Side-chain preferences of a minibinder against DinB

The binder covers a surface of the damage-inducible protein DinB, from Bacillales, where a helical face rich in aromatic side chains is bordered by loops containing proline and glycine. The design is a helical minibinder of 68 residues. All structures and outcomes below are computational predictions, untested by experiment.

Target sequence: MYRVAEDFVKDWAISSKGALKVMQAIPDDKMHIAIVDEHNSLGWLSWHLVSVAGAFGHFAGLQIPGPGPDMPQPETMAGIIEKYEMVREAYKKEAAALTEEQLLEEVPAFGGMMKRGELLGKVISHQTHHIGQMTVLLRQAGLAVPPVMGPTKEMQ

Starting binder sequence: SKRYKGTEDPENRAIHLSWAEFLWRQAKKSGRDDLAEELESLIEGFEESAGDEAIAKLVSKVIALLAQ

Co-folded model of the target and the binder:
């Protein structure tokens, strides 16, 4: 639950930078890597982060240029990263303008009404969950795992 | 102070519906007839009403499914 816009903007900067670092660690020929063929791949998870951040931003009443549900996944990580950077910058601008009163305003969510600041908390939690999945897939693929929250083995 | 658009805004309504219809198509493809029927009912209620209750029901279901 965010009650102050600066608290969300700080967390968003950290979380979205972590997402970018993980996406940047994926070579195009490894976008298909998944636990098994039927499960979500690194490319799919990357595009899912872009898509859900866009959708949840709109549900929170922010003007976020996220892809619609039927927009095809880009064929390259550069295409995915470009769209995510647009989403990342839009969140920074839109969230920084929120007042404490606006963060306490209720929006429809999760079987009822939820405060805008609580829905924005769900954006952070959702990204953290999938970044964790992606770092495991990177290691399984023999790729370097970037510093998302702190130093990695690769930096030592 | 209504600087941020709500679900009554035509653009936001279109975005909510596009995600709900996408999830409905996915439910049908997956053979989840129970979920598809629930989404159909929620879409109909949302299209027939701008009231807070109908909006809350649709958006809540969409958010819960997308968060998975």
């Amino acid at each position: 639950m965010y009650r102050v816009a600066e608290d969300f903007v700080k967390d968003w900067a950290i979380s979205s930078k972590g997402a970018l670092k993980v996406m940047q660690a994926i070579p195009d020929d490894k976008m298909h890597i998944a636990i098994v063929d039927e499960h979500n791949s690194l490319g799919w998870l990357s595009w899912h982060l872009v898509s859900v951040a866009g959708a949840f931003g709109h549900f929170a009443g922010l003007q976020i240029p996220g892809p619609g549900p039927d927009m095809p996944q880009p064929e390259t990580m550069a295409g995915i990263i470009e769209k995510y950077e647009m989403v990342r910058e839009a969140y920074k601008k839109e969230a920084a303008a929120l007042t404490e009163e606006q963060l306490l305003e209720e929006v429809p969510a999760f079987g009822g009404m939820m405060k805008r600041g609580e829905l924005l908390g769900k954006v952070i939690s959702h990204q953290t969950h999938h970044i964790g999945q992606m770092t495991v897939l990177l290691r399984q693929a023999g790729l370097a795992v970037p510093p998302v929250m702190g130093p990695t083995k690769e930096m030592q | 102070s209504k600087r941020y658009k709500g679900t009554e805004d035509p653009e936001n309504r279109a975005i909510h519906l596009s995600w709900a219809e996408f999830l409905w198509r996915q439910a049908k493809k997956s053979g989840r007839d129970d979920l598809a029927e629930e989404l159909e009912s929620l879409i109909e209620g949302f299209e027939e009403s701008a009231g807070d209750e109908a909006i809350a029901k649709l958006v809540s279901k969409v958010i819960a499914l997308l968060a998975q």

Initially, the binder's second helix lies against target His58, Phe59 and the Gly68–Asp70 loop. Its fourth helix meets target Phe56, Phe59 and the Pro108–Gly112 segment, and its first helix reaches the region around target Gly61. Every mutation is made in the binder, on the running best.

1. Per the model, Lys2→Glu probably leaves recognition of the target intact. Neither side chain, in the first helix, makes steady contact with DinB, which may be why the charge reversal matters little here. The starting design remains the running best.

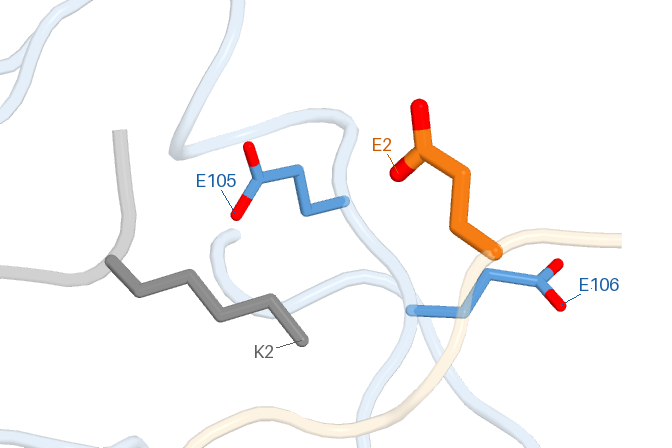
Lys2→Glu near target Glu105 and Glu106, with the old binder laid onto the new pose; in close-ups the old side chain is gray, the new one orange and target residues blue. These views use one predicted model apiece and draw its polar contacts as dashes; a bond that most other predictions lack is treated as absent in the text.

2. The Leu66→Tyr variant shows reduced predicted binding and is discarded. In the fourth helix, leucine rests against target Phe56 and Phe59, whereas the tyrosine variant cannot be placed reliably. The ring may be too bulky for this spot, but there are no dependable contacts to show it.

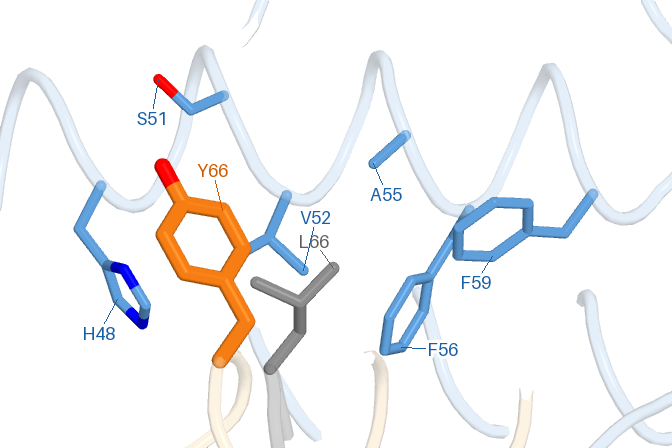
Leu66→Tyr with target Val52, Ala55, Phe56 and Phe59.

3. Gly51→Ser has no appreciable effect on predicted binding and is not kept. This loop position lacks lasting target contact with either residue. Binder Tyr4 loses its packing against target Gly61, at no apparent cost.

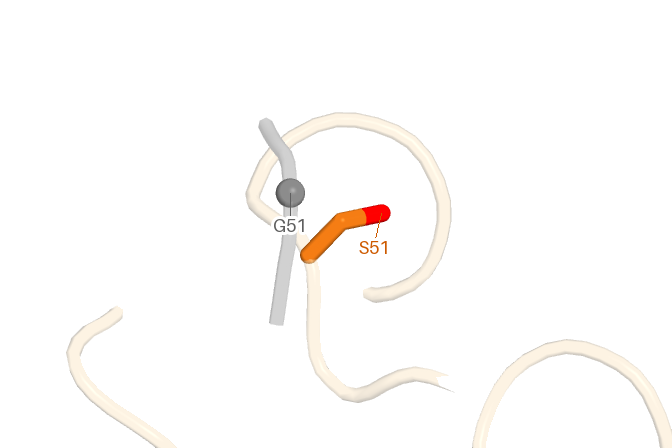
Gly51→Ser, with no target residue close enough to be drawn.

4. For Arg3→Tyr, the prediction is improved binding, and this variant becomes the running best. Arginine, in the first helix, only grazes target Gln102, while tyrosine packs against target Pro108, a favorable pairing of aromatic and proline rings. Binder Asn12 now meets target His58, His16 hydrogen-bonds to it, and Val59 reaches target Phe59. These gains seem to outweigh packing lost at binder Tyr4, Ser60 and Leu66.

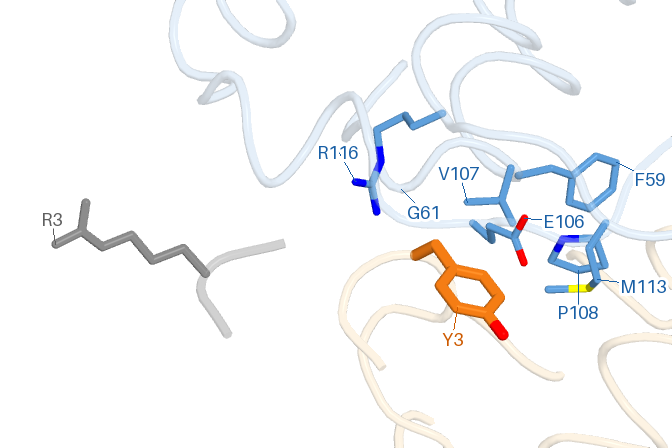
Arg3→Tyr with target Phe59, Val107 and Pro108, the old binder laid onto the new pose.

5. After Ser60→Thr, the binder is predicted to bind more loosely, so serine stays. From the fourth helix, serine nestles against the target's Pro108–Gly112 segment, hydrogen-bonding to the backbone of Phe110, Gly111 and Gly112. Threonine keeps only the Gly112 bond and leaves Pro108, suggesting that even an added methyl group disturbs the fit.

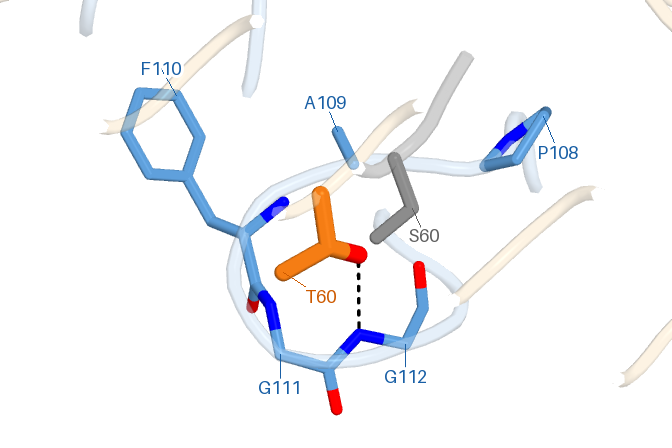
Ser60→Thr with target Pro108 through Gly112.

6. According to the model, Trp19→His probably impairs recognition and is set aside. Tryptophan, in the second helix, spans target Ala55, Phe59, Gly68 and Pro69. Histidine retains only Ala55 and Pro69, and binder Tyr3 leaves target Pro108. The smaller, more polar ring apparently cannot cover this broad nonpolar patch.

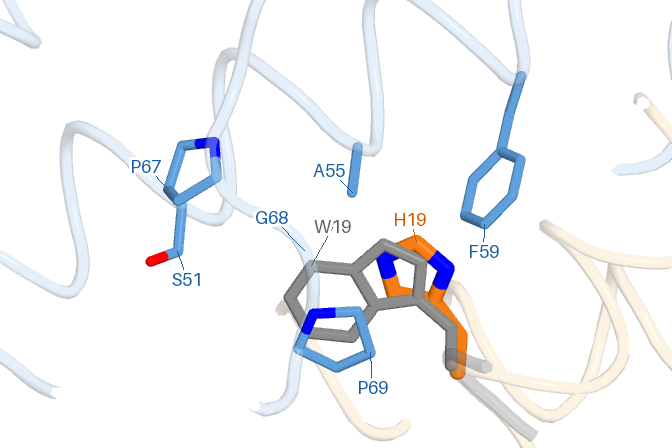
Trp19→His with target Ala55, Phe59, Gly68 and Pro69.

7. The Ala64→Ile variant shows weaker computed binding and is dropped. Alanine, in the fourth helix, touches target Phe110, and isoleucine also reaches Phe56. However, the binder shifts: its Val59 and Ser60 leave target Pro108, and Ser60 also leaves target Ala109. The added bulk plausibly levers the helix away from that segment.

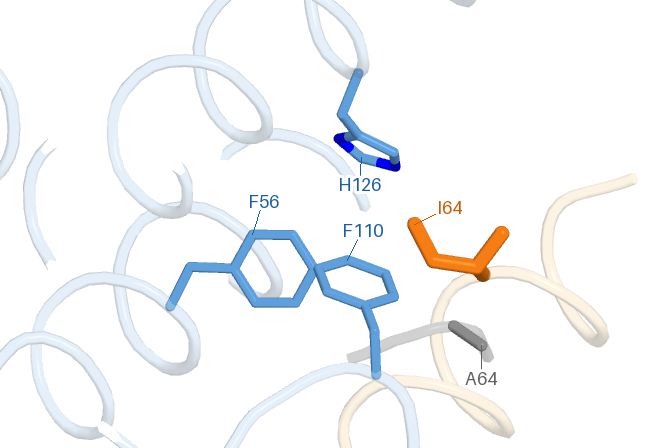
Ala64→Ile with target Phe56, Phe110 and His126, the old binder laid onto the new pose.

8. Ala67→Glu weakens predicted binding and is not retained. Alanine, near the end of the fourth helix, sits against target Phe56 and Phe110. Glutamate only brushes these rings and target Lys122, His126, His129 and His130, forming no salt bridge. Binder Tyr3 and Ser60 also lose target Pro108. A long, charged side chain seems ill suited to this nonpolar spot.

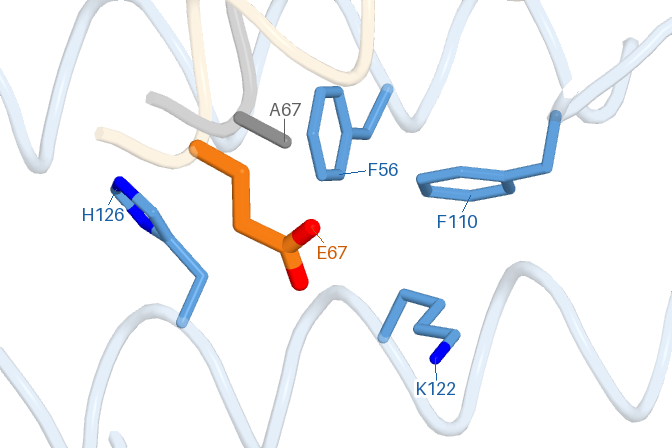
Ala67→Glu with target Phe56, Phe110, Lys122 and His126.

9. With Asn12→Thr, predicted binding is about equal to that of the running best, which stands. Asparagine, in the second helix, packs against target His58, which threonine scarcely reaches. Binder Tyr3 trades target Pro108 for Gly61, Leu98 and Gln102. Close packing from position 12 thus appears dispensable.

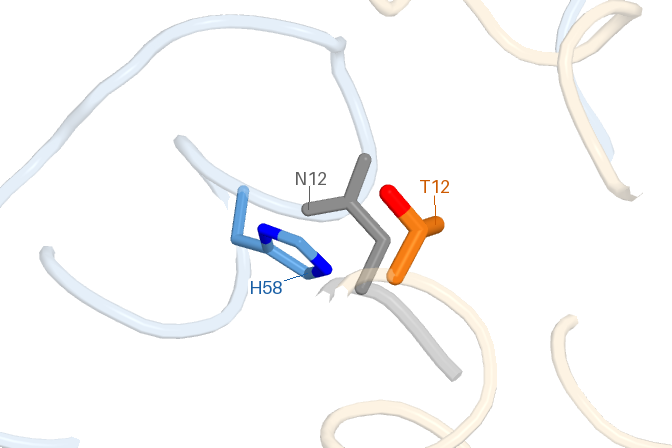
Asn12→Thr with target His58.

10. After Leu66→Gln, the binder is expected to bind far more loosely, and leucine stays. Both residues touch target Phe56, but glutamine brings a polar amide to an aromatic surface, where shedding water is probably costly. Binder Trp19 also loses target Phe59, Tyr3 loses target Pro108, and His16 no longer hydrogen-bonds to target His58.

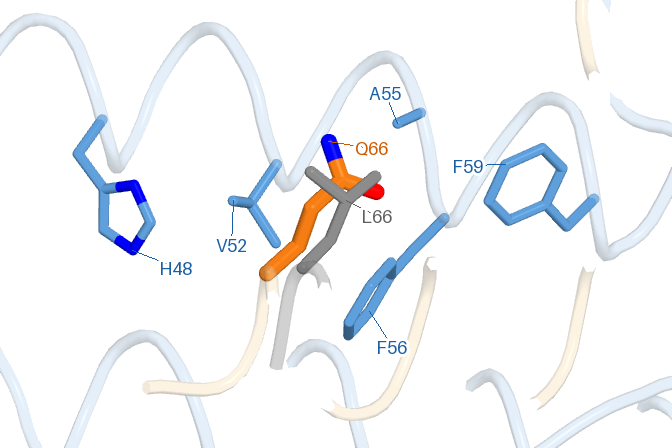
Leu66→Gln with target Val52, Phe56 and Phe59.

11. Per the model, Ser60→Met probably impairs recognition severely, so it is discarded. Serine's hydrogen bonds to the target backbone give way to a complex with no reliably predicted arrangement. Methionine is longer and lacks a hydroxyl, and together with the threonine result this suggests a site that needs a small polar residue.

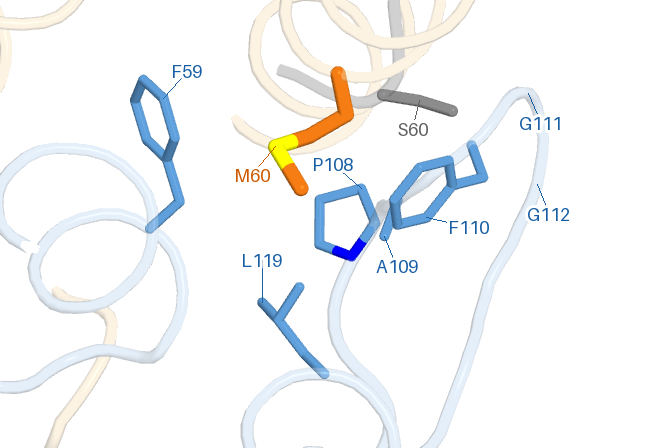
Ser60→Met with target Pro108 through Gly112, the variant laid onto the earlier design's pose.

12. The Leu66→Phe variant shows greatly reduced predicted binding and is dropped. Phenylalanine leaves leucine's partner, target Phe56, for His48 and Val52, and the binder shifts. Binder Tyr3, Asn12 and Trp19 lose target Pro108, His58 and Gly68, respectively. Hydrophobicity alone seems insufficient at position 66; shape probably matters too.

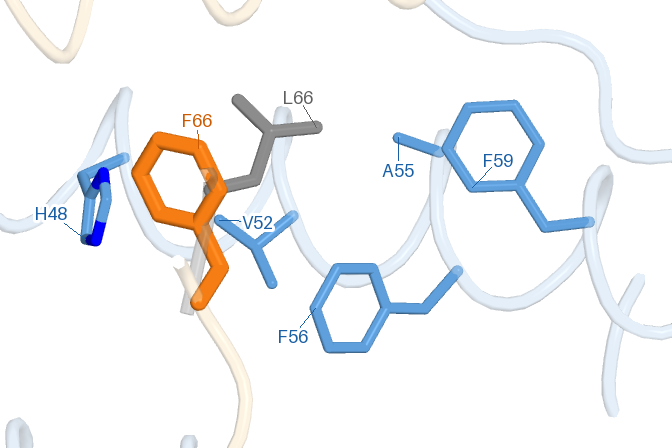
Leu66→Phe with target His48, Val52 and Phe56.

13. Lys2→Glu, now combined with Tyr3, improves predicted binding and gives a new running best. Lysine skims target Gly61 and Arg116, while glutamate skims Glu105. Binder Tyr3 gains a hydrogen bond to the backbone of target Phe59, and Ser60 gains a backbone-to-backbone bond with target Gly111. Removing a positive charge near target Arg116 may help, but the direct contacts explain little. The same mutation was neutral in variant 1, so its effect appears to depend on context.

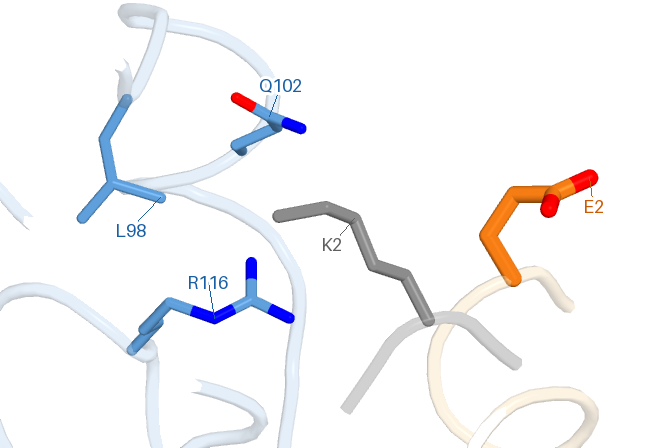
Lys2→Glu with target Leu98, Gln102 and Arg116.

14. For Ala67→Ile, the prediction is much weaker binding, and alanine stays. Isoleucine extends alanine's contact with target Phe110 to Phe56, Lys122 and His126. Yet binder His16 loses its packing against target His58, and Ser60 its backbone-to-backbone bond with target Gly111. Since glutamate also fares poorly, limited room is a likelier explanation than charge alone.

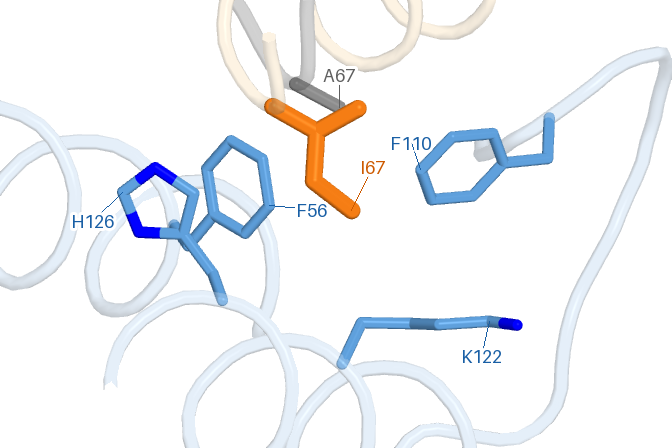
Ala67→Ile with target Phe56, Phe110, Lys122 and His126.

15. After Leu66→Tyr on the current running best, the binder is predicted to bind far more loosely, and the mutation is again discarded. Leucine here only lightly touches the target, whereas tyrosine packs against target Ser51, Val52 and Ala55 and hydrogen-bonds to Ser51. Meanwhile, binder Tyr3 loses its bond to target Phe59, and His16 its packing against target His58. Accommodating the ring seems to cost more than its contacts return.

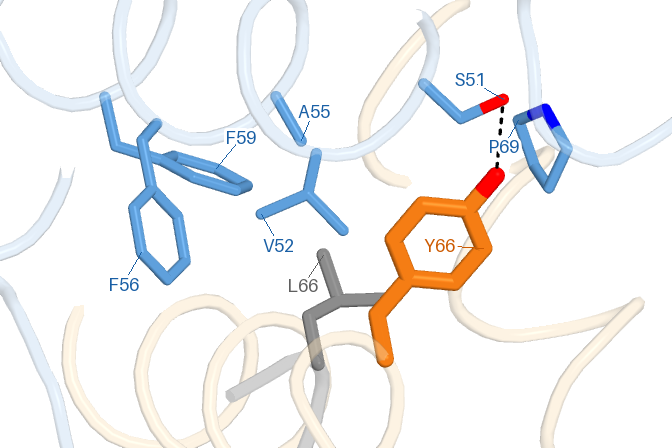
Leu66→Tyr with target Ser51, Val52, Ala55 and Phe56.

16. According to the model, Gly6→Gln probably enhances recognition greatly, and it is carried forward. Glycine has no steady target contact; glutamine grazes target His58, Phe59 and Gly61, and binder Tyr3 now packs against target Phe59. These modest changes hardly explain so large a gain. Glutamine favors helices more than glycine does and may steady the first helix.

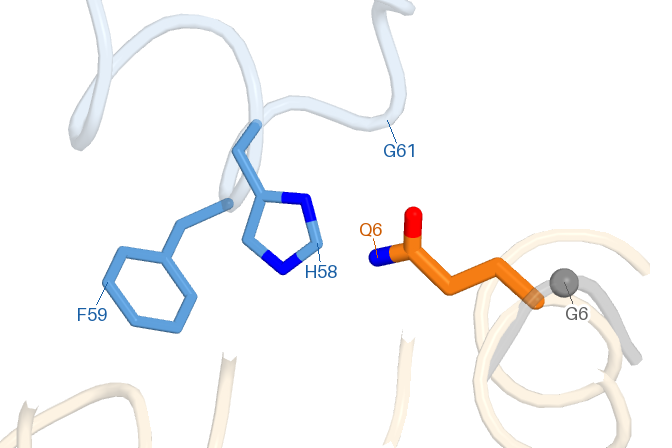
Gly6→Gln with target His58, Phe59 and Gly61.

17. The Ser18→Ile variant shows essentially unchanged predicted binding and is not adopted. Either side chain, in the second helix, rests against target Pro69, so extra nonpolar bulk seems tolerated but unrewarded. Binder Gln6 gains a hydrogen bond to the backbone of target His58 without evident benefit.

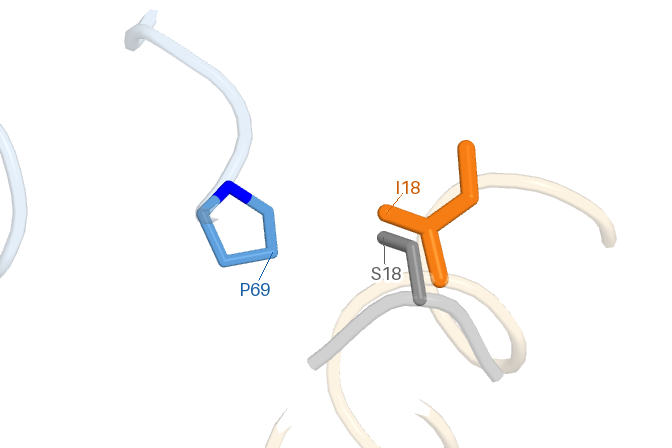
Ser18→Ile with target Pro69.

18. Gln6→Thr sharply weakens predicted binding, so glutamine stays. Threonine gives up glutamine's light contacts with target His58, Phe59 and Gly61, and binder Ser60 loses its hydrogen bonds to the backbone of target Gly111 and Gly112. Like glycine, threonine has less reach and lower helix propensity than glutamine, either of which could account for the result.

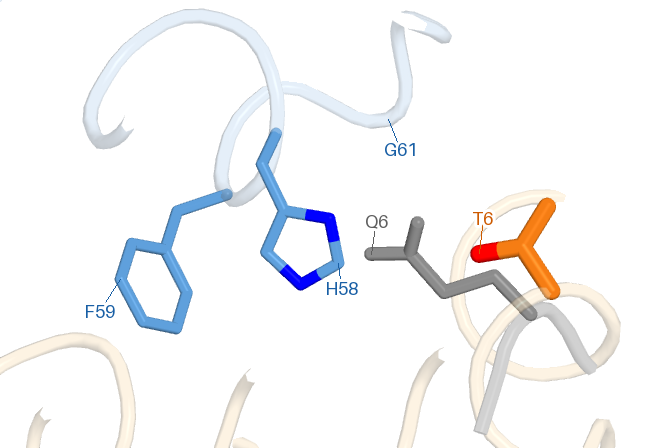
Gln6→Thr with target His58, Phe59 and Gly61.

19. With Asn12→Gln, predicted binding falls below that of the running best, and asparagine stays. Glutamine preserves the packing against target His58 and adds a hydrogen bond to it. The contacts do not explain the decline.

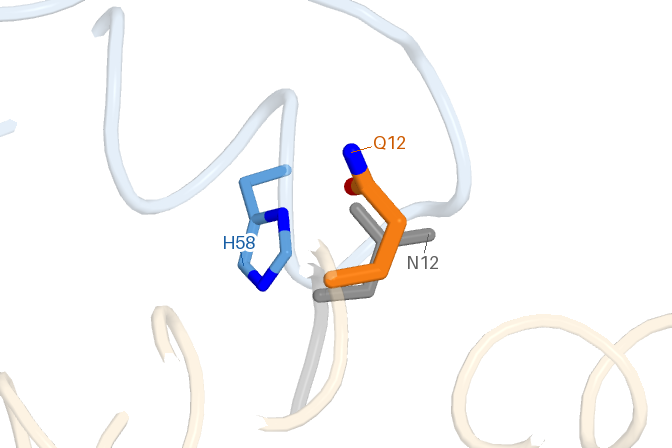
Asn12→Gln with target His58.

The best design overall is variant 16, which carries Lys2→Glu, Arg3→Tyr and Gly6→Gln, all in the first helix. It is predicted to bind far better than the starting design, and its interface is modelled with confidence.

Final binder sequence: SEYYKQTEDPENRAIHLSWAEFLWRQAKKSGRDDLAEELESLIEGFEESAGDEAIAKLVSKVIALLAQ

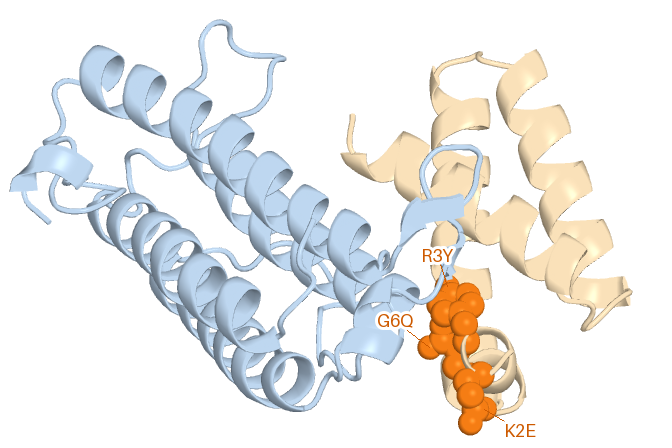
The whole final complex, with the target pale blue, the binder pale orange and side chains that differ from the start as orange spheres.

The predictions favor a binder that covers the target's Phe56, Phe59 and Phe110 while staying close to the Pro108–Gly112 backbone. The fourth helix does best with serine at 60 for backbone hydrogen bonds, leucine at 66, and small alanines at 64 and 67. Binder Ile63 meets all these phenylalanines, and Arg25 forms a salt bridge with target Asp70, though neither is tested by mutation. In the second helix, the large Trp19 ring is favored for bridging target Phe59 and Pro69, while His16 hydrogen-bonds to target His58. The first helix benefits from tyrosine at 3, against target Phe59, Val107 and Pro108, from glutamate at 2 alongside it, and from long, helix-favoring glutamine at 6.

The predictions disfavor added bulk at binder positions 60, 64 and 67, aromatic or polar replacements at 66, a smaller ring at 19, glycine or threonine at 6, and glutamine at 12. On this surface, extra contacts at one position often fail to improve predicted binding, especially when they come at the expense of the fit elsewhere.